Side-chain substitutions in a nanobody against Cas4

The target is the bacterial CRISPR-associated exonuclease Cas4: MSDWNLDTERTPMLTPSEVLEHIYCPRFTWFMNVQQIPQHEESRFKVLKGREVHRRRATENRDYLRRKIGAVKREIEVYLASPSLHLRGIVDEVLWLKDGTMAPLDYKYTEARDQVFKTHETQVTLYGMLIEAVYKKPVQRGYVAYVRDGSQLQEVAITEAAKQEMRCLVEQIFAIIRTGRLPARASSRLRCEDCCYKNICV

The starting nanobody, numbered sequentially along its chain: EVQLVESGGGVVQPGGSLRLSCAASGLDYLNPYMAWYRQAAGIERELIASIFLLTWTSYVDSVKGRFTISRDNSENTMYLQMNSLRAEDTGLYYCARLPPFGESTYYWGQGTLVTVSS

Backbone model:
């Protein structure tokens, strides 16, 4: 039996969080999926802890942000999945824009920034790709709302180069899973200090 | 530890080209977030180009179309190709490793001087 036929029917679909974990250190992919040793909640929570809290606060600001962006239509808390991208996720808001493009809006419970964190740009790019795959409309930008101290809206360019990079990352993740090979680790000692795998990662 | 060493700076006439290199050691290039900054006299150091992963690049408007950031993971080296250089491009150019996940540690090279003389 060809493995690609099994992968079509049973291929796991990655979430943005799983892609970010791979970017943080490719060995998370290996430990989680090849050795099947799950992460400790506190380590995962430090990296991704803002997701659930921001949804409640962001509901209170939805009309303000829609008006500020100028969206003509929106849907909220939308589950999207694309077997061809091997991606799935819940998009906080899916927006239809005046120029005929669409955009994701993602809420973050954190302080305002002059620049969007690269991890938040990555998540928004992945959501934009899901929107394109499901709705068949172009996505050229996305939005991150930082809601800790009110609503601080940032626009993110979602370029074709960024989308291509995400496709390459997905392929790298599945290459680790398929081959079982231990990848190189991140070189930053700070990432390793709180890593839940530090005692077994050599 | 991460170490970054720039090279390729020098004196060039307006309209000329230079290629800067940043040799990195102690760095896992699978997921680096790296950038070029420049510092002109009397101005704070400014971000001019960045690269995330392999192909995800960004530029300030003043260098778009003239400068190209790239990297070669097999040589652990990042490049800045600078074309159509102008007098205002004169300055000290720094290679940097940026924190993508909110950690506070930046790594900097020592800088390489670019002089565009009319």
């Amino acid at each position: 039996m060809s493995d690609w036929n099994l992968d079509t029917e049973r291929t796991p679909m990655l979430t943005p969080s799983e892609v970010l974990e791979h970017i943080y250190c490719p060995r998370f992919t290996w430990f989680m999926n090849v050795q099947q040793i799950p992460q400790h909640e506190e380590s995962r929570f430090k990296v991704l802890k803002g997701r659930e809290v921001h949804r409640r606060r962001a509901t209170e600001n939805r009309d303000y942000l829609r008006r500020k962006i100028g969206a003509v239509k929106r849907e909220i808390e939308v589950y999207l999945a694309s077997p061809s991208l091997h991606l799935r996720g819940i998009v906080d808001e899916v927006l239809w824009l005046k120029d005929g493009t669409m955009a994701p809006l993602d809420y973050k419970y954190t302080e305002a920034r002059d620049q969007v964190f690269k991890t938040h740009e990555t998540q928004v790019t992945l959501y934009g790709m899901l929107i394109e795959a499901v709705y068949k409309k172009p996505v050229q930008r996305g939005y991150v709302a930082y809601v800790r101290d009110g609503s601080q809206l940032q626009e993110v360019a979602i370029t074709e180069a960024a989308k291509q990079e995400m496709r390459c990352l997905v392929e790298q993740i599945f290459a680790i899973i398929r081959t079982g090979r231990l990848p190189a680790r991140a070189s930053s000692r700070l990432r390793c200090e709180d890593c839940c795998y530090k005692n077994i990662c050599v | 530890e991460v170490q970054l060493v720039e090279s390729g700076g020098g004196v060039v006439q307006p309209g000329g080209s230079l290629r800067l290199s940043c040799a990195a050691s102690g760095l896992d290039y699978l997921n680096p977030y790296m950038a070029w900054y420049r510092q002109a006299a009397g101005i704070e150091r400014e971000l001019i180009a960045s690269i995330f992963l392999l192909t995800w690049t960004s530029y300030v408007d003043s260098v778009k179309g003239r400068f190209t950031i790239s990297r070669d993971n097999s040589e652990n080296t990042m490049y800045l190709q600078m074309n159509s250089l102008r007098a205002e491009d004169t300055g000290l150019y720094y290679c940097a490793r940026l924190p993508p996940f909110g950690e506070s540690t930046y790594y900097w090279g020592q800088g390489t001087l670019v002089t565009v003389s009319s």

All structures and binding effects described here are computed predictions, and none comes from an experiment.

The first design puts glycine in place of Trp56 in CDR2 and leucine in place of Phe101 in CDR3. The tryptophan lies against target Glu121, Thr122, Ala162 and Met166, the phenylalanine against target Ile23, Tyr24, Thr119 and Arg191. This is expected to be a far weaker binder than its parent, the starting nanobody. It cannot be placed reliably, probably because two broad aromatic contacts go at once.

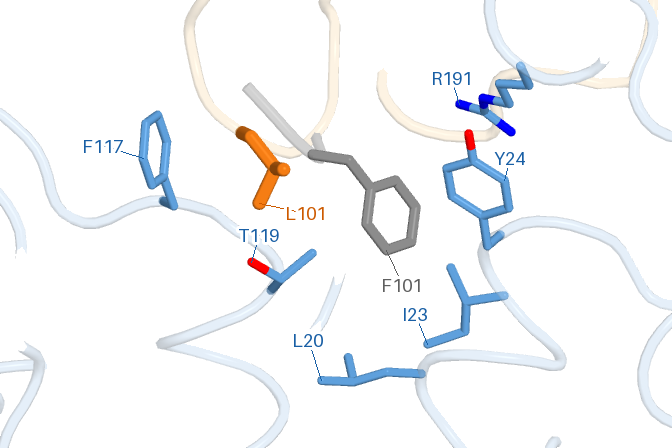
Leucine (orange) in place of Phe101 (gray), laid onto the parent's pose, with target residues including Ile23 and Tyr24 (blue). In every panel, a dashed line is a polar contact in that particular model; a bond that most other predictions lack is treated as absent in the text.

Next come isoleucine in place of Pro32, a CDR1 residue without steady contact, and aspartate in place of Gly102, which grazes target Phe117 from CDR3. A stronger binder is expected, and it becomes the parent. In a shifted pose, Ile32 brushes target Ile23, Asp102 rests on Phe117, and the binder's Pro100 backbone hydrogen-bonds to target Thr119. Better seating of CDR3 may be responsible.

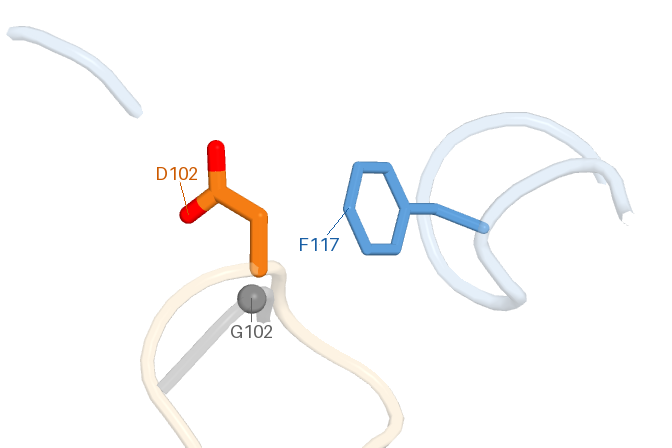
Aspartate in place of Gly102, with target Phe117.

In CDR2, isoleucine goes in place of both Leu53, which touches target Glu165, and Leu54, whose backbone hydrogen-bonds to it. Predicted binding is about the same, so the parent stays. Both contacts survive and Ile53 also reaches target Leu169, suggesting that similar hydrophobic side chains serve equally here.

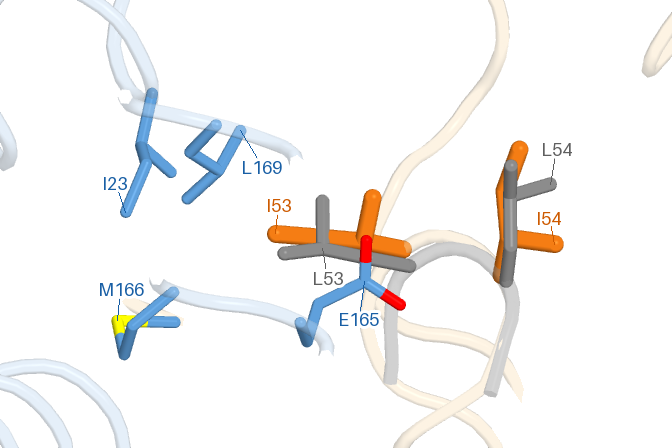
Isoleucines in place of Leu53 and Leu54, with target Glu165 and Leu169.

Histidine in place of Tyr29 is paired with aspartate in place of Pro99. The CDR1 tyrosine contacts target Ile23, Tyr24, Pro26 and Ala186, while the CDR3 proline has no regular partner. The design is expected to be a far stronger binder and is carried forward. The pose moves, His29 makes no lasting contact, and Asp99 forms a salt bridge with target Arg191. Binder Glu103 also gains a hydrogen bond to the target's Lys118 backbone. Charge pairing is a plausible cause, though neither substitution is isolated.

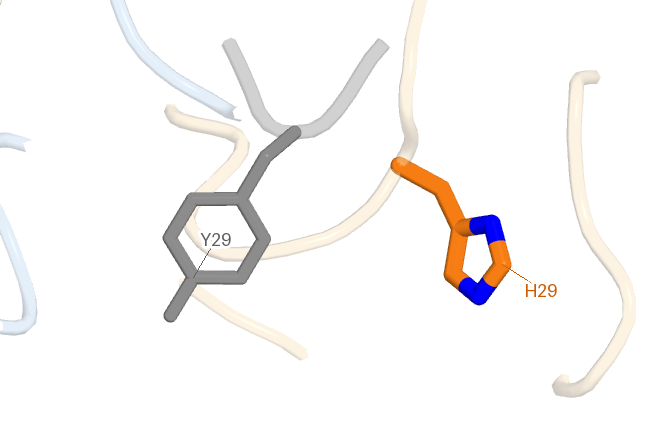
Histidine in place of Tyr29, with the old binder laid onto the new pose and no target residue close enough to draw.

Another design has tyrosine in place of Thr55, which hydrogen-bonds to target Glu165 through both side chain and backbone, and methionine in place of Trp56, which spans target Lys118, Glu121, Thr122, Ala162 and Met166. The expectation is a much weaker binder. Tyr55 loses the side-chain bond, and Met56 reaches only Glu121. A flexible chain probably cannot cover these helices as the flat indole does.

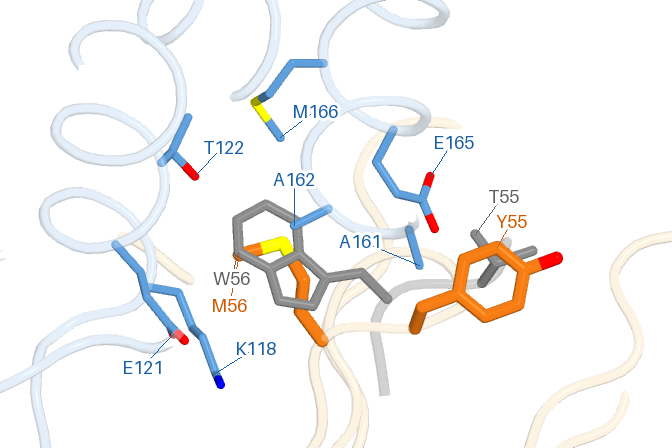
Tyrosine in place of Thr55 and methionine in place of Trp56, with target Glu121 and Glu165.

Proline then goes in place of both Asp99, the partner of target Arg191, and Phe101, which sits against target Leu20, Ile23, Tyr24 and Thr119. A far weaker binder is predicted, with no dependable pose. Earlier designs dock with Pro99, so suspicion falls on losing the ring at 101 or constraining the loop there, on top of the missing charge.

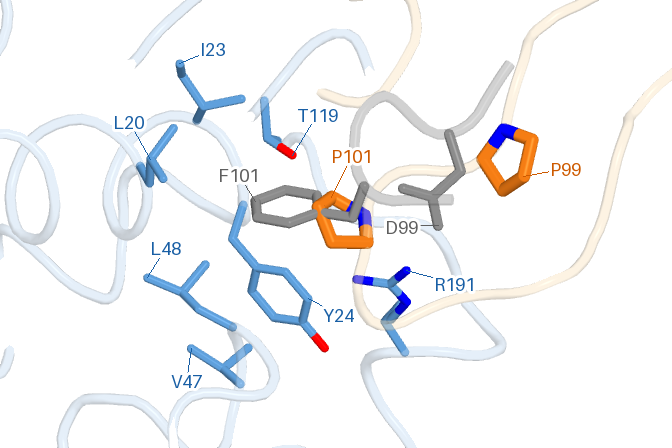
Prolines in place of Asp99 and Phe101, laid onto the parent's pose, with target Ile23, Tyr24 and Arg191.

Tryptophan in place of Phe52, a CDR2 contact for target Ile23 and Lys118, comes with arginine in place of Asp102, which now only skims target Phe117. This is expected to be a weaker binder. Trp52 adds a hydrogen bond to target Thr122 and Arg102 a salt bridge to target Asp194, but the pose changes and CDR3 loses its bonds to the target backbone at Lys118 and Thr119. Those may be worth more than the additions.

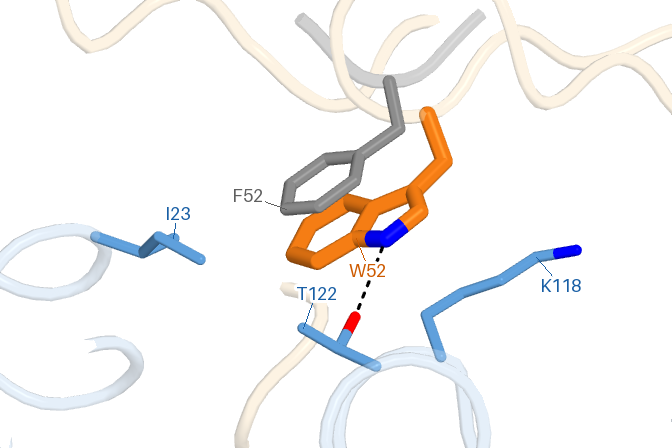
Tryptophan in place of Phe52, with target Ile23, Lys118 and Thr122.

The next design carries glutamate in place of Tyr33, which leans on target Lys118 from CDR1, and glutamine in place of Asp102, beside target Phe117. The prediction is a weaker binder than the parent. Glu33 pairs with the lysine's charge, but Gln102 has no steady partner and the same two CDR3 hydrogen bonds disappear. A salt bridge apparently does not make up for an unseated loop.

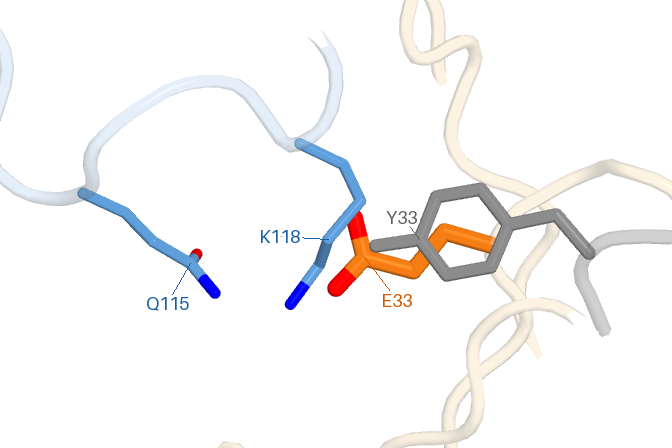
Glutamate in place of Tyr33, with target Gln115 and Lys118.

Arginine in place of Gly26, which has no stable contact in CDR1, accompanies methionine in place of Pro100, which touches target Lys118 and shares a backbone hydrogen bond with target Thr119. Expected to be a stronger binder, this becomes the parent. Met100 lies across target Ile23, Lys118 and Thr119, while Arg26 just reaches target Ser187. The altered pose brings binder Leu30 onto target Ile23 and Leu169, and framework Leu47 onto target Gln115. Wider nonpolar contact is the likely benefit.

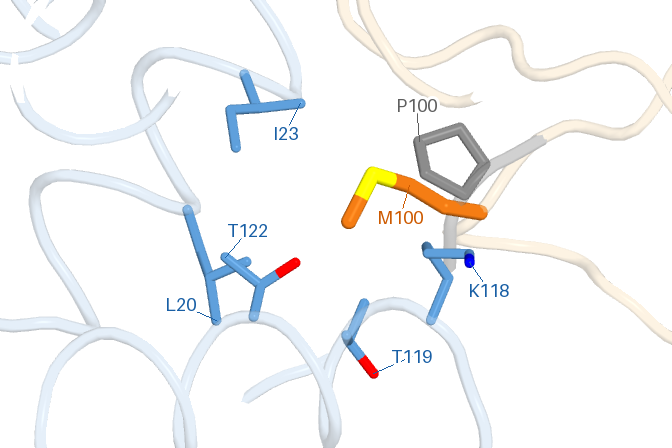
Methionine in place of Pro100, with target Ile23, Lys118 and Thr119.

Back in CDR2, aspartate goes in place of Leu54, whose backbone bonds to target Glu165, and tyrosine in place of Trp56, now covering target Glu121, Thr122, Thr125, Ala162 and Met166. A much weaker binder is expected. No trustworthy pose emerges, but repulsion between Asp54 and Glu165 could compound the effect of a smaller ring.

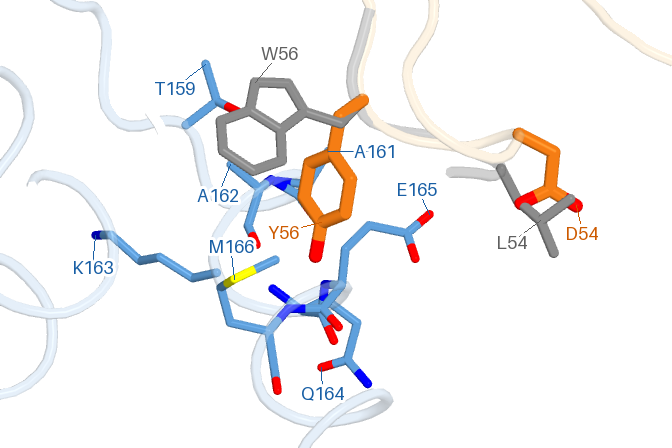
Aspartate in place of Leu54 and tyrosine in place of Trp56, laid onto the parent's pose, with target Ala162, Glu165 and Met166.

Isoleucine in place of Leu30, which meets target Ile23 and Leu169, is combined with serine in place of Trp56 on its helical patch. The design is expected to be a far weaker binder. Ile30 disengages, Ser56 scarcely reaches target Glu121, and CDR2 loses its backbone bonds to target Glu165. The large ring may help hold that loop in position.

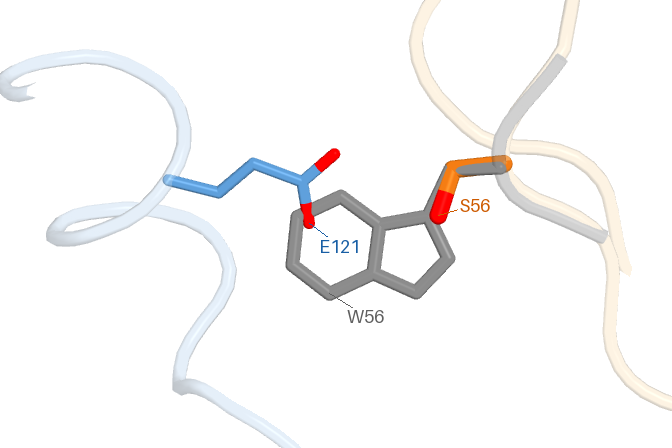
Serine in place of Trp56, with target Glu121 and the old binder laid onto the new pose.

In CDR3, valine goes in place of Met100, which contacts target Ile23, Lys118 and Thr119, and tryptophan in place of Glu103, which touches target Phe117, pairs with target Arg113 and bonds to the Lys118 backbone. Predicted binding is far weaker. Both new residues make only glancing contacts, presumably because valine lacks reach and tryptophan cannot replace a carboxylate.

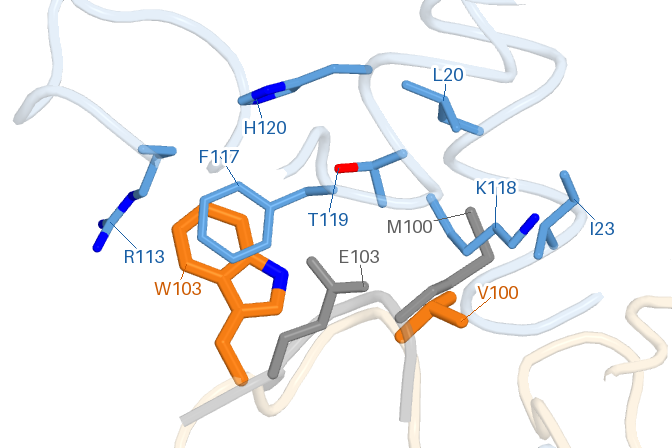
Valine in place of Met100 and tryptophan in place of Glu103, with target Arg113, Lys118 and Thr119.

Asparagine in place of Leu53 and threonine in place of Leu54 change two neighbours of target Glu165. This pair is expected to give a much weaker binder, and its placement is uncertain. Since isoleucines are tolerated, hydrophobic bulk seems to matter at one or both positions.

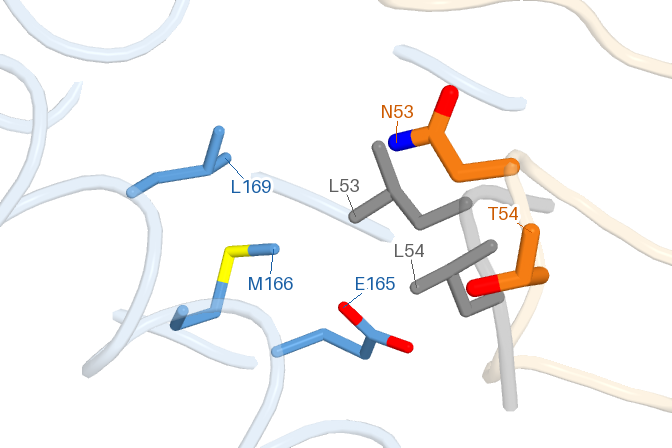
Asparagine in place of Leu53 and threonine in place of Leu54, laid onto the parent's pose, with target Glu165, Met166 and Leu169.

Aspartate in place of Asn31, a light CDR1 contact for target Ile23, comes with glycine in place of Asp99, the partner of target Arg191. A weaker binder is expected. Asp31 only brushes target Ser187 and Arg191, and binder Leu30 loses its contacts as the pose moves. Binder Glu103 takes over the Arg191 salt bridge, which may soften the loss.

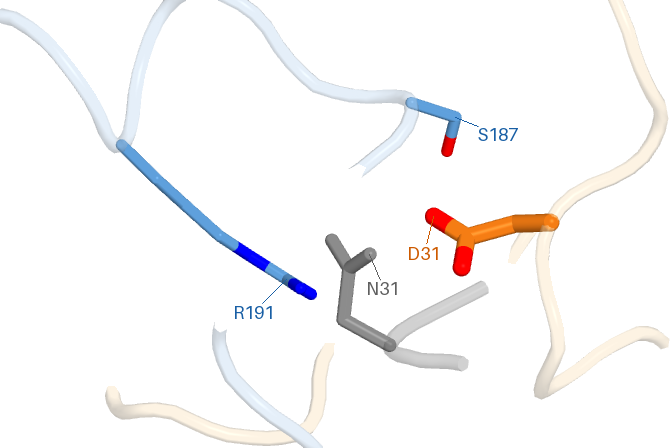
Aspartate in place of Asn31, with target Ser187 and Arg191 and the old binder laid onto the new pose.

Valine in place of Leu53, which rests against target Glu165, joins tryptophan in place of Tyr106, a CDR3 residue grazing target Arg113. The result is predicted to be a far weaker binder. Val53 hardly reaches Glu165, Trp106 finds no steady partner, and binder Phe52 leaves target Lys118. The shorter valine may contribute, but these changes do not fully explain so large a drop.

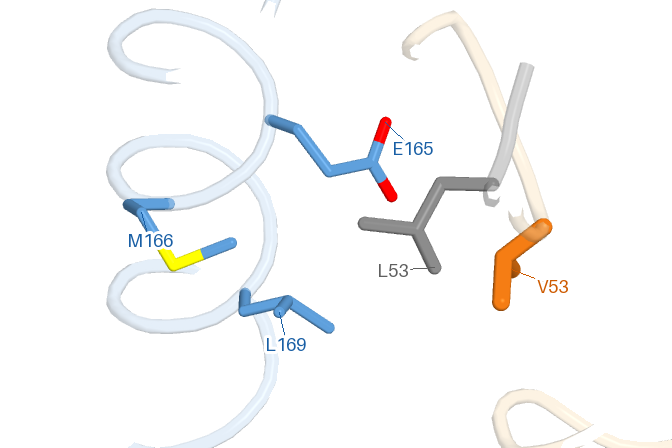
Valine in place of Leu53, with target Glu165, Met166 and Leu169.

Isoleucine in place of Leu30, on target Ile23 and Leu169, is also tried with tyrosine in place of Trp56, on the patch around target Thr122 and Met166. This is expected to be a much weaker binder. Tyr56 keeps much of that patch and hydrogen-bonds to target Thr125 but loses Thr122, and Ile30 again disengages. Either substitution could be responsible.

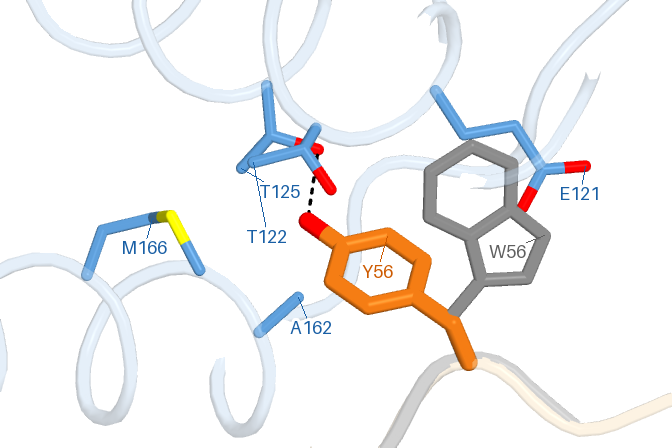
Tyrosine in place of Trp56, with target Glu121, Thr125 and Met166 and the old binder laid onto the new pose.

The best design overall carries Arg26, His29, Ile32, Asp99, Met100 and Asp102. Its interface is confidently modelled, with His29 now hydrogen-bonded to target Ser187, and it is expected to be a far stronger binder than the starting nanobody.

Its sequence: EVQLVESGGGVVQPGGSLRLSCAASRLDHLNIYMAWYRQAAGIERELIASIFLLTWTSYVDSVKGRFTISRDNSENTMYLQMNSLRAEDTGLYYCARLDMFDESTYYWGQGTLVTVSS

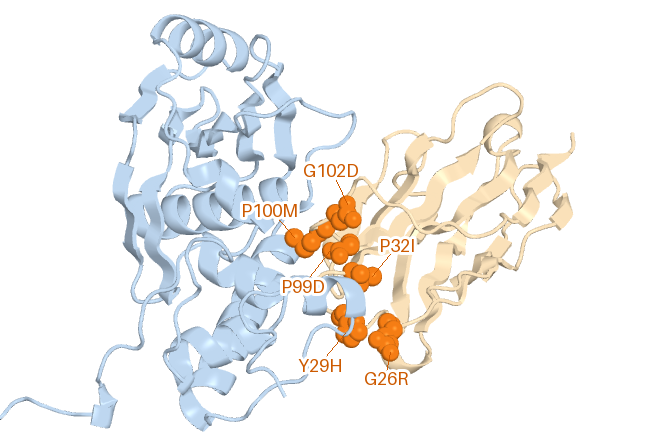
The final complex, with the target pale blue, the binder pale orange and side chains that differ from the start as orange spheres.

For this target, the predictions favor tryptophan at binder position 56, across the helices bearing target Thr122 and Met166, and binder Leu30, Met100 and Phe101 around target Ile23. They favor leucine-sized hydrophobic residues at 53 and 54 and a hydrogen-bonding threonine at 55, all facing target Glu165, with binder Tyr33 and Phe52 against target Lys118. Acidic side chains at 99 and 103 complement target Arg191 and Arg113, respectively.

Because the substitutions come in pairs, each single-position preference is an inference. With that caution, the predictions argue against shrinking the side chains at 56, 100 and 101, putting small or polar residues at 53 and 54, removing the acids at 99 and 103, and adding salt bridges at the cost of CDR3's hold on target Lys118 and Thr119.